The starting design was a helical minibinder of 67 residues, set against a largely helical face of a SpoIIAA-like protein from Nannocystis. All structures described here were computed models, and all binding outcomes were predictions drawn from them rather than measurements.

Target sequence: MPIAFEELLTPRGRPYVRVAVSGEFGLAEARQFVDSFGKGGPYYMKPSMSVVLRGTEYTSEARKHLQSTGETAPMCTVTSSPLVRAAINLMLRLSGRTGTFRLFGNEPEALAWLDEQISRPPP

Starting binder sequence: SEARERRAARRALRRLEAGEVDEDSPELYEDPDVARVLRKIRRAARSFGVEGIGKELFIEVLREYLN

Predicted starting complex, target first:
């Protein structure tokens, strides 16, 4: 499946959603992502880590639809392309969005960042 | 493959910093490895909703990637 969701705990025991992304990521997958994390969705304001497998291709329609993602809890993406990471992280820094979204080359670094961004849950 | 990509990024950076080409210069795209690097950066930017990337942003991305 091009997109799959799993609710897990970070190393410090904080809930997050792992989103596995593979294959052709089209408009249907983008809608599923946006709906799941939007108001009324099952993961609204839940921290997340998207893991993008090598070879994943985003269609133009998917990219455009993902821009409609509203306010979220901290999100990160794990991708194998250091060049792509450098490009997107720089753009996030220039736009002032580094506190809520960032890319990493491996899951451990992404989860450490996510733990740093997540407020401690109430008792 | 990452080593090849890094070498192409270095070549692209040198040419852009020298000021004799810009990000749309056809001669940059004659090198298929450089072309691939530049296209990856553009595709990443489009995924973030940025359609136009000037020469200076390419230089900054390449510097960030190579450091």
């Amino acid at each position: 499946m091009p997109i799959a969701f799993e609710e897990l705990l970070t190393p410090r025991g904080r809930p997050y959603v792992r989103v596995a992304v593979s294959g052709e990521f089209g408009l249907a997958e983008a809608r599923q992502f946006v709906d799941s994390f939007g108001k009324g969705g099952p993961y609204y304001m839940k921290p997340s880590m998207s893991v993008v497998l090598r070879g994943t291709e985003y269609t133009s329609e998917a990219r455009k639809h993902l821009q409609s993602t509203g306010e979220t809890a901290p999100m990160c993406t794990v991708t194998s392309s250091p060049l792509v990471r450098a490009a997107i992280n720089l753009m996030l820094r220039l736009s002032g969005r580094t506190g809520t979204f960032r890319l990493f080359g491996n899951e451990p670094e992404a989860l450490a960042w996510l733990d740093e961004q997540i407020s401690r849950p109430p008792p | 493959s990452e080593a090849r990509e890094r070498r192409a990024a270095r070549r692209a950076l040198r040419r852009l910093e020298a000021g004799e080409v810009d990000e749309d210069s056809p001669e940059l795209y004659e090198d298929p490895d450089v072309a691939r690097v530049l296209r990856k950066i553009r595709r990443a930017a489009r995924s973030f909703g940025v359609e136009g990337i000037g020469k200076e942003l390419f230089i900054e991305v390449l510097r960030e990637y190579l450091n």

The binder's third and fourth helices made most of the interface. Its Val37, Lys40, Ile41 and Tyr65, joined by Glu5 from the first helix, gathered around target Leu83. Binder Ala44, Ala45, Phe48, Leu57 and Val61 covered a hydrophobic patch formed by target Ala87, Ile88, Leu90, Met91 and Leu92. Among the polar residues, binder Glu64 formed a salt bridge with target Arg93, while target Arg63 hydrogen-bonded to binder Ser47 and lay near binder Arg43 and Arg46. Each trial made one mutation in the best design so far, called the reference.

## Trial 1: R43Y

With R43Y in place, the binder was predicted to roughly match the reference. Arg43, in the third helix, had rested against target Arg63, bringing like charges together. Tyrosine kept the contact and added a hydrogen bond, and binder Arg46 was no longer close to Arg63. However, binder Leu57 lost touch with target Leu90, so gains and losses may have cancelled. The mutation was not kept.

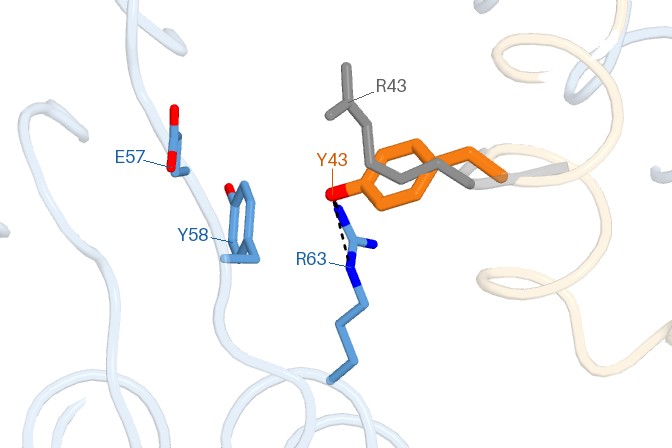
R43Y with target Glu57, Tyr58 and Arg63, showing the old side chain in gray, the new one in orange and the target's residues in blue. The close-ups each come from a single predicted structure, whose polar contacts are dashed; the text counts only contacts that most of the models share.

## Trial 2: K40W

Once K40W was introduced, predicted binding fell far below that of the reference. Lys40, in the third helix, had lain against target Leu83, as the long carbon stem of lysine allows. The variant could not be placed reliably on the target, so it was only an inference that the rigid indole was too bulky. Lysine stayed.

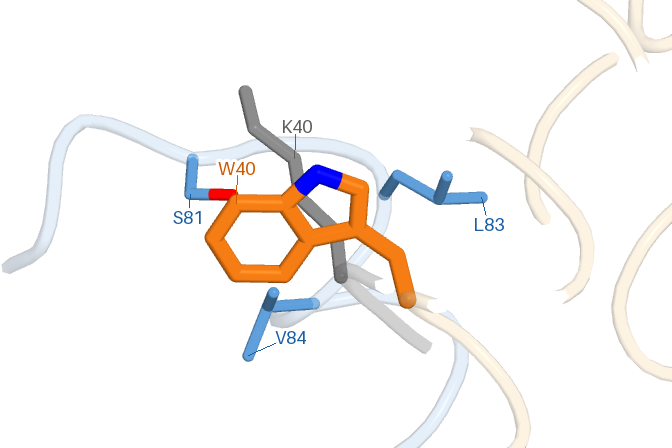
K40W beside target Ser81, Leu83 and Val84.

## Trial 3: F48N

Variant F48N was modelled as a weaker binder than the reference and was discarded. Phe48, in the third helix, had nestled against target Ile88, Met91 and Leu92. No dependable arrangement emerged for the variant, but a polar amide probably made a poor partner for these nonpolar side chains.

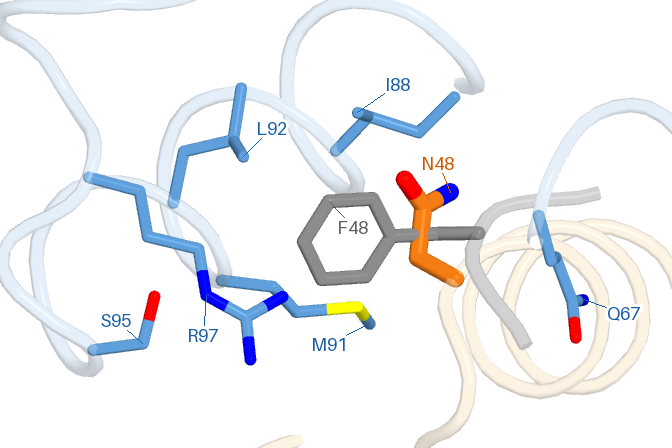
F48N among target Gln67, Ile88, Met91, Leu92, Ser95 and Arg97.

## Trial 4: F48S

When F48S was tried, the reference remained the better predicted binder and was retained. The variant's placement was again uncertain. Serine, being small and polar, would likely have left bare much of the hydrophobic surface that phenylalanine had covered.

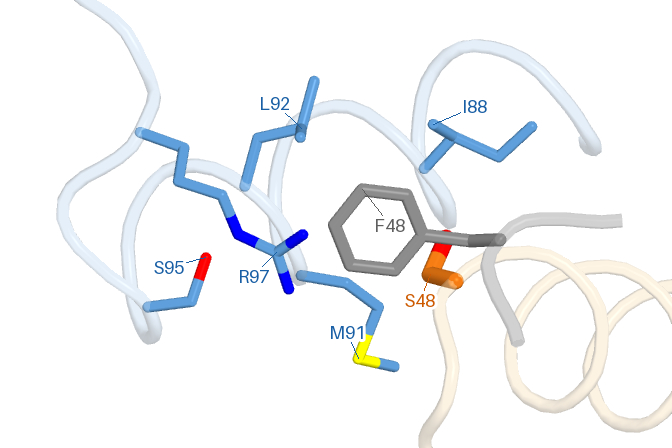
F48S with target Ile88, Met91, Leu92, Ser95 and Arg97.

## Trial 5: F48Y

With F48Y, binding was expected to decrease relative to the reference, so this mutation was dropped too. Tyrosine preserved the ring that had met target Ile88, Met91 and Leu92, adding only a hydroxyl. Burying that group without a partner, or finding room for it, may have been costly, though the model was too uncertain to tell.

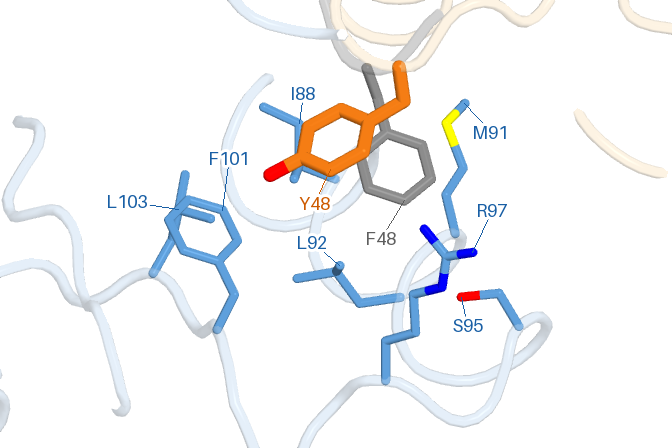
F48Y near target Ile88, Met91, Leu92, Arg97, Phe101 and Leu103.

## Trial 6: Y65L

Variant Y65L came out as a poorer predicted binder than the reference. Tyr65, in the fourth helix, had covered target Pro82 and Leu83. Aromatic rings often stack well against proline, and leucine may have lacked the reach and flat face to do the same, although no trustworthy geometry was obtained. Tyrosine was retained.

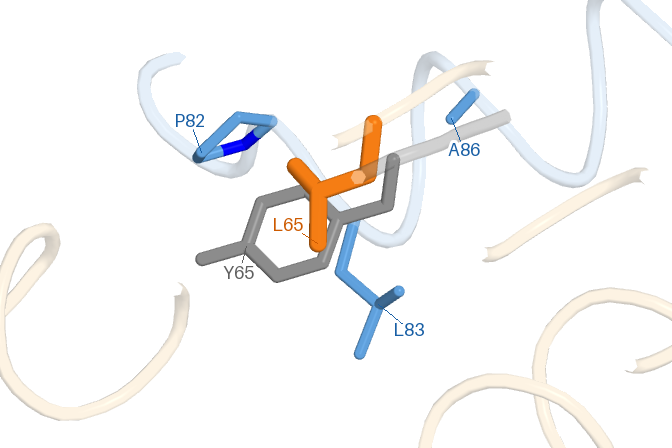
Y65L beside target Pro82, Leu83 and Ala86.

## Trial 7: F48I

With F48I in place, the binder was predicted to outperform the reference by a wide margin, and it became the new reference. Isoleucine kept the packing against target Ile88, Met91 and Leu92, and a backbone hydrogen bond to target Arg97 appeared. Elsewhere, binder Arg46 was no longer close to target Arg63, and binder Leu57 lost contact with target Leu90.

Unlike asparagine, serine and tyrosine, isoleucine brought no polar group to the patch. Its compact, branched shape may also have let the helix settle better than phenylalanine had.

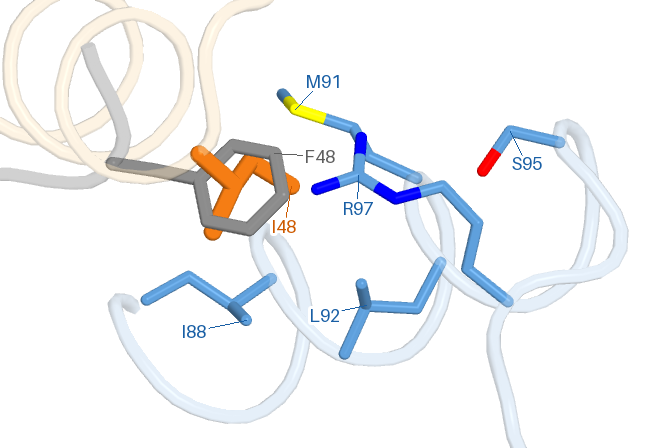
F48I with target Ile88, Met91, Leu92, Ser95 and Arg97.

## Trial 8: R43Q

Once R43Q was added, binding was expected to stay about level with the new reference. Glutamine removed the positive charge beside target Arg63 but only grazed that residue, whereas arginine had leaned on it. Relief from repulsion may have been offset by lost packing, or the position may simply have mattered little. Arg43 stayed.

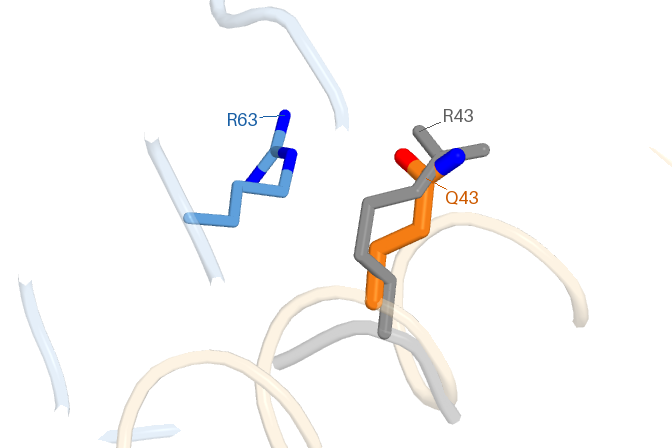
R43Q next to target Arg63.

## Trial 9: R46E

Variant R46E was modelled as a much stronger binder than the reference and was carried forward alongside F48I. Arg46, in the third helix, had only brushed target Gln67. Glutamate lay against target Arg63 and Lys64, formed a salt bridge with Arg63 and gained a backbone hydrogen bond to Gln67. Binder Val50, in the following loop, also came to rest on target Met91.

The likely explanation was charge complementarity: a negative side chain could approach a basic patch that offered arginine little.

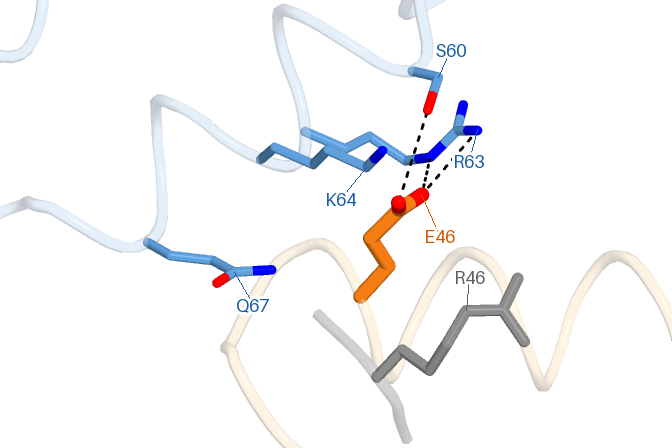
R46E with target Ser60, Arg63, Lys64 and Gln67.

## Trial 10: A44M

When A44M was tried, the reference remained by far the better predicted binder and was kept. Ala44, in the third helix, had touched target Ile88. Methionine reached target Val84 and Ala87 as well, and binder Lys40 also met Val84. However, binder Glu46 lost its packing against target Arg63 and Lys64, and binder Val50 left target Met91. The larger side chain may have wedged the helix away, gaining local contacts at the expense of more useful ones.

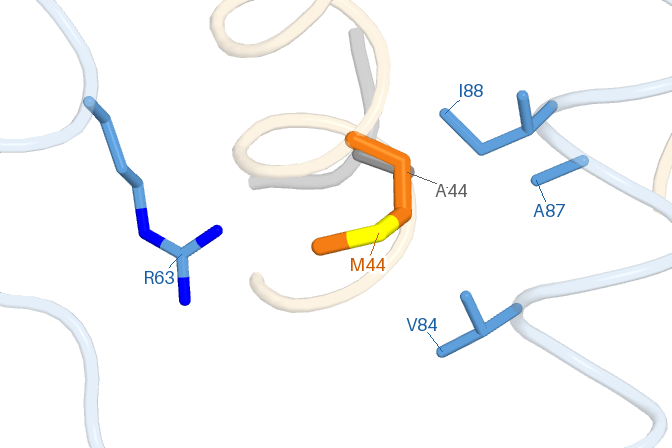
A44M among target Arg63, Val84, Ala87 and Ile88.

## Trial 11: V61A

With V61A, predicted binding decreased relative to the reference. Val61, in the fourth helix, had spanned target Ala87 and Leu90, whereas alanine reached only Ala87. Trimming the side chain probably gave up useful hydrophobic burial, and valine was retained.

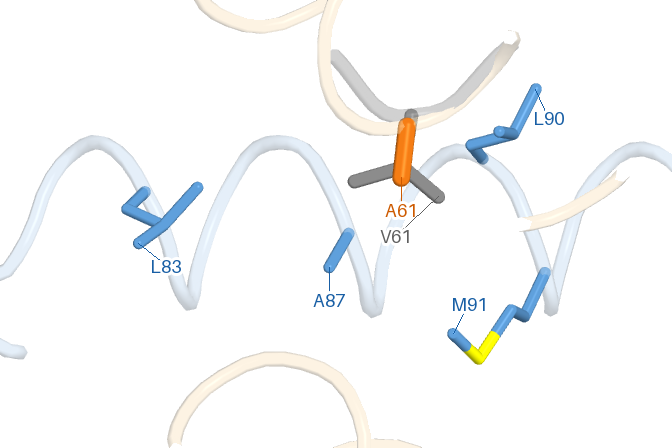
V61A with target Leu83, Ala87, Leu90 and Met91.

## Trial 12: S47E

Variant S47E was computed to bind less well than the reference and was set aside. By this stage Ser47, in the third helix, made only glancing contact with target Arg63, Leu66 and Gln67. Glutamate pressed against Arg63 but formed no salt bridge. The contacts did not clearly explain the decline, though partly burying an unpaired charge could have contributed.

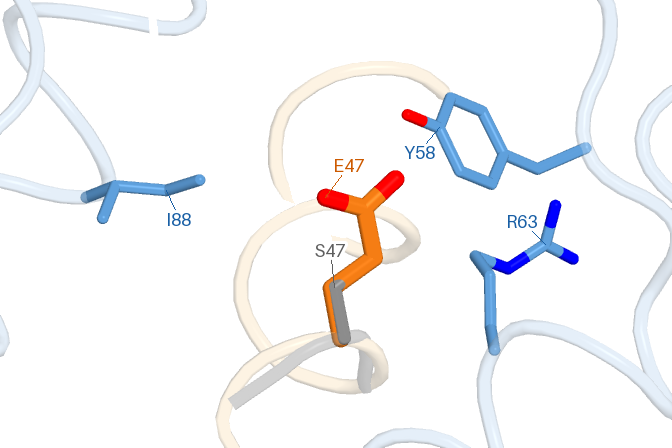
S47E near target Tyr58, Arg63 and Ile88.

## Trial 13: Y65W

With Y65W in place, the binder was predicted to fall well short of the reference, which stayed unchanged. Tryptophan kept tyrosine's contacts with target Pro82 and Leu83 and extended to Ala86. Meanwhile, binder Glu5 lost its contact with Leu83, and binder Glu64 its contact with Ala86. The larger ring may have displaced its neighbours, and together with Y65L this suggested a site sensitive to both size and shape.

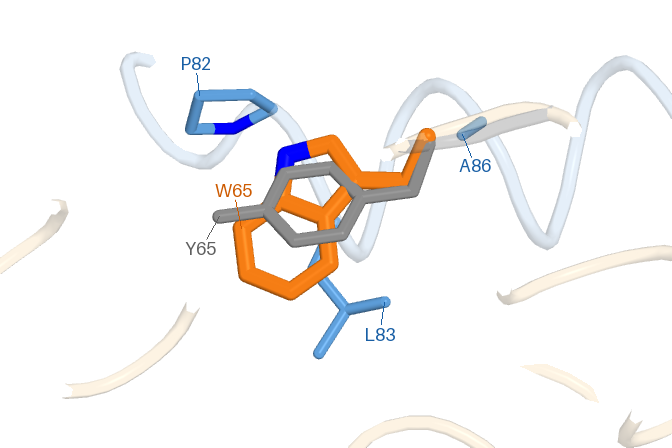
Y65W beside target Pro82, Leu83 and Ala86.

## Trial 14: L57K

Once L57K was introduced, binding was expected to drop sharply from that of the reference. Leu57, in the fourth helix, had rested on target Met91. Lysine kept that contact and reached target Leu94, while binder Ile53 also met Met91, but binder Glu46 no longer packed against target Arg63 and Lys64. Placing a charge on a nonpolar surface probably cost more than the added contacts returned. Leucine stayed.

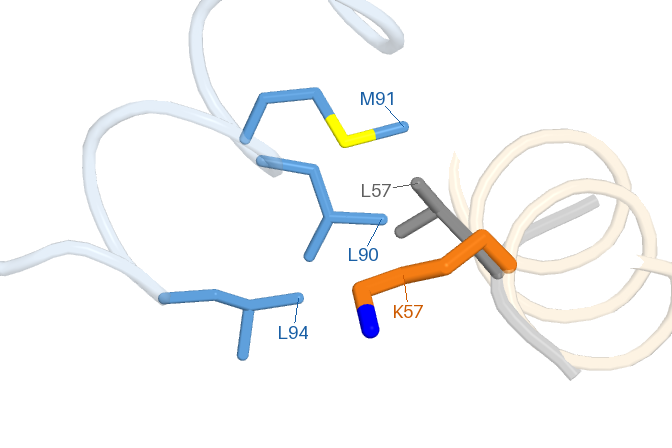
L57K with target Leu90, Met91 and Leu94.

## Trial 15: V61W

Variant V61W was modelled as a far weaker binder than the reference and was rejected. Valine had fitted against target Ala87 and Leu90, but the tryptophan variant had no reliable placement. Since alanine had also fared worse, the space seemed suited to a medium-sized side chain.

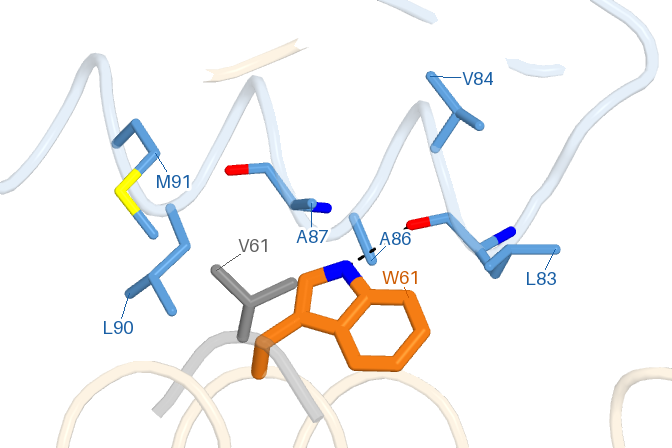
V61W among target Leu83, Val84, Ala86, Ala87, Leu90 and Met91.

## Trial 16: K40T

When K40T was tried, variant and reference were predicted to bind about equally. Threonine touched target Leu83 just as lysine had, suggesting that neither lysine's charge nor its length was essential, even though tryptophan had been poorly tolerated. The mutation was not carried forward.

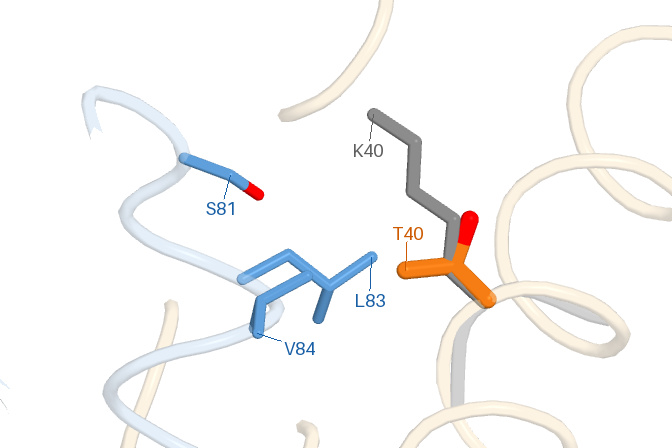
K40T beside target Ser81, Leu83 and Val84.

## Trial 17: I48M

With I48M, predicted binding fell steeply relative to the reference, and isoleucine was kept. In the reference, Ile48 touched target Phe101 as well as Ile88, Met91 and Leu92. Methionine lost both the Phe101 contact and the backbone hydrogen bond to target Arg97, and binder Glu46 lost its packing against target Arg63 and Lys64. Hydrophobicity alone thus seemed insufficient, and isoleucine's stiffer, branched shape may have helped position this end of the helix.

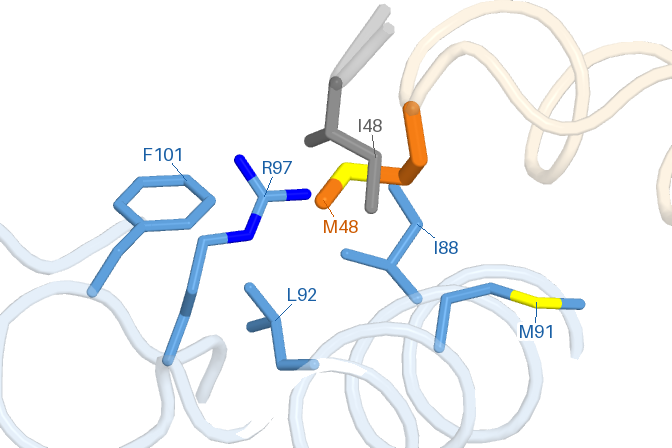
I48M with target Ile88, Met91, Leu92, Arg97 and Phe101.

## The final design

The best design overall was F48I/R46E. Its interface was modelled with confidence, and it was predicted to bind far better than the starting design.

Final binder sequence: SEARERRAARRALRRLEAGEVDEDSPELYEDPDVARVLRKIRRAAESIGVEGIGKELFIEVLREYLN

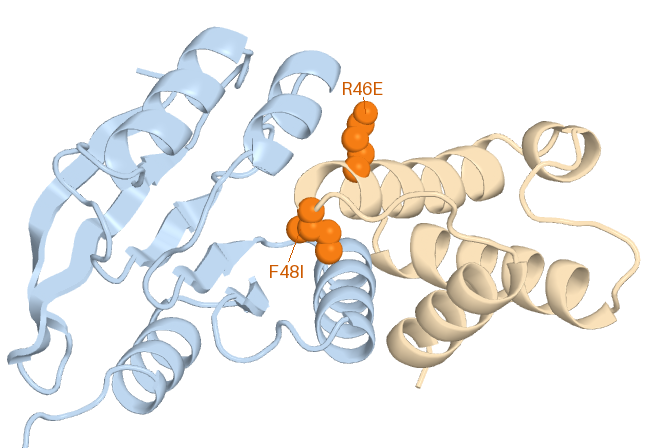
The whole final complex, with the target in pale blue, the binder in pale orange and the side chains changed by F48I/R46E as orange spheres.

## What the target wanted from a binder

The predictions favored a compact, branched hydrophobic residue at binder position 48, against target Ile88, Met91, Leu92 and Phe101, and an acidic residue at position 46, facing target Arg63 and Lys64. Around these, they favored keeping a small alanine at binder position 44, a nonpolar leucine at 57, a medium-sized valine at 61 and a tyrosine at 65 over target Pro82 and Leu83. Binder positions 40 and 43 tolerated some substitutions without gain. The contacts of binder Glu5, Val37 and Ile41 with target Leu83 persisted, as did the salt bridge from binder Glu64 to target Arg93, but these positions were never mutated.

The predictions disfavored polar groups or methionine at binder position 48, lysine at 57, glutamate at 47, smaller side chains at 61 and 65, and extra bulk at 40, 44, 61 and 65. Several mutations made more local contacts yet lowered predicted binding, so the side chains favored were those that fitted their own site while leaving the key neighbouring contacts intact, especially those of binder Glu46.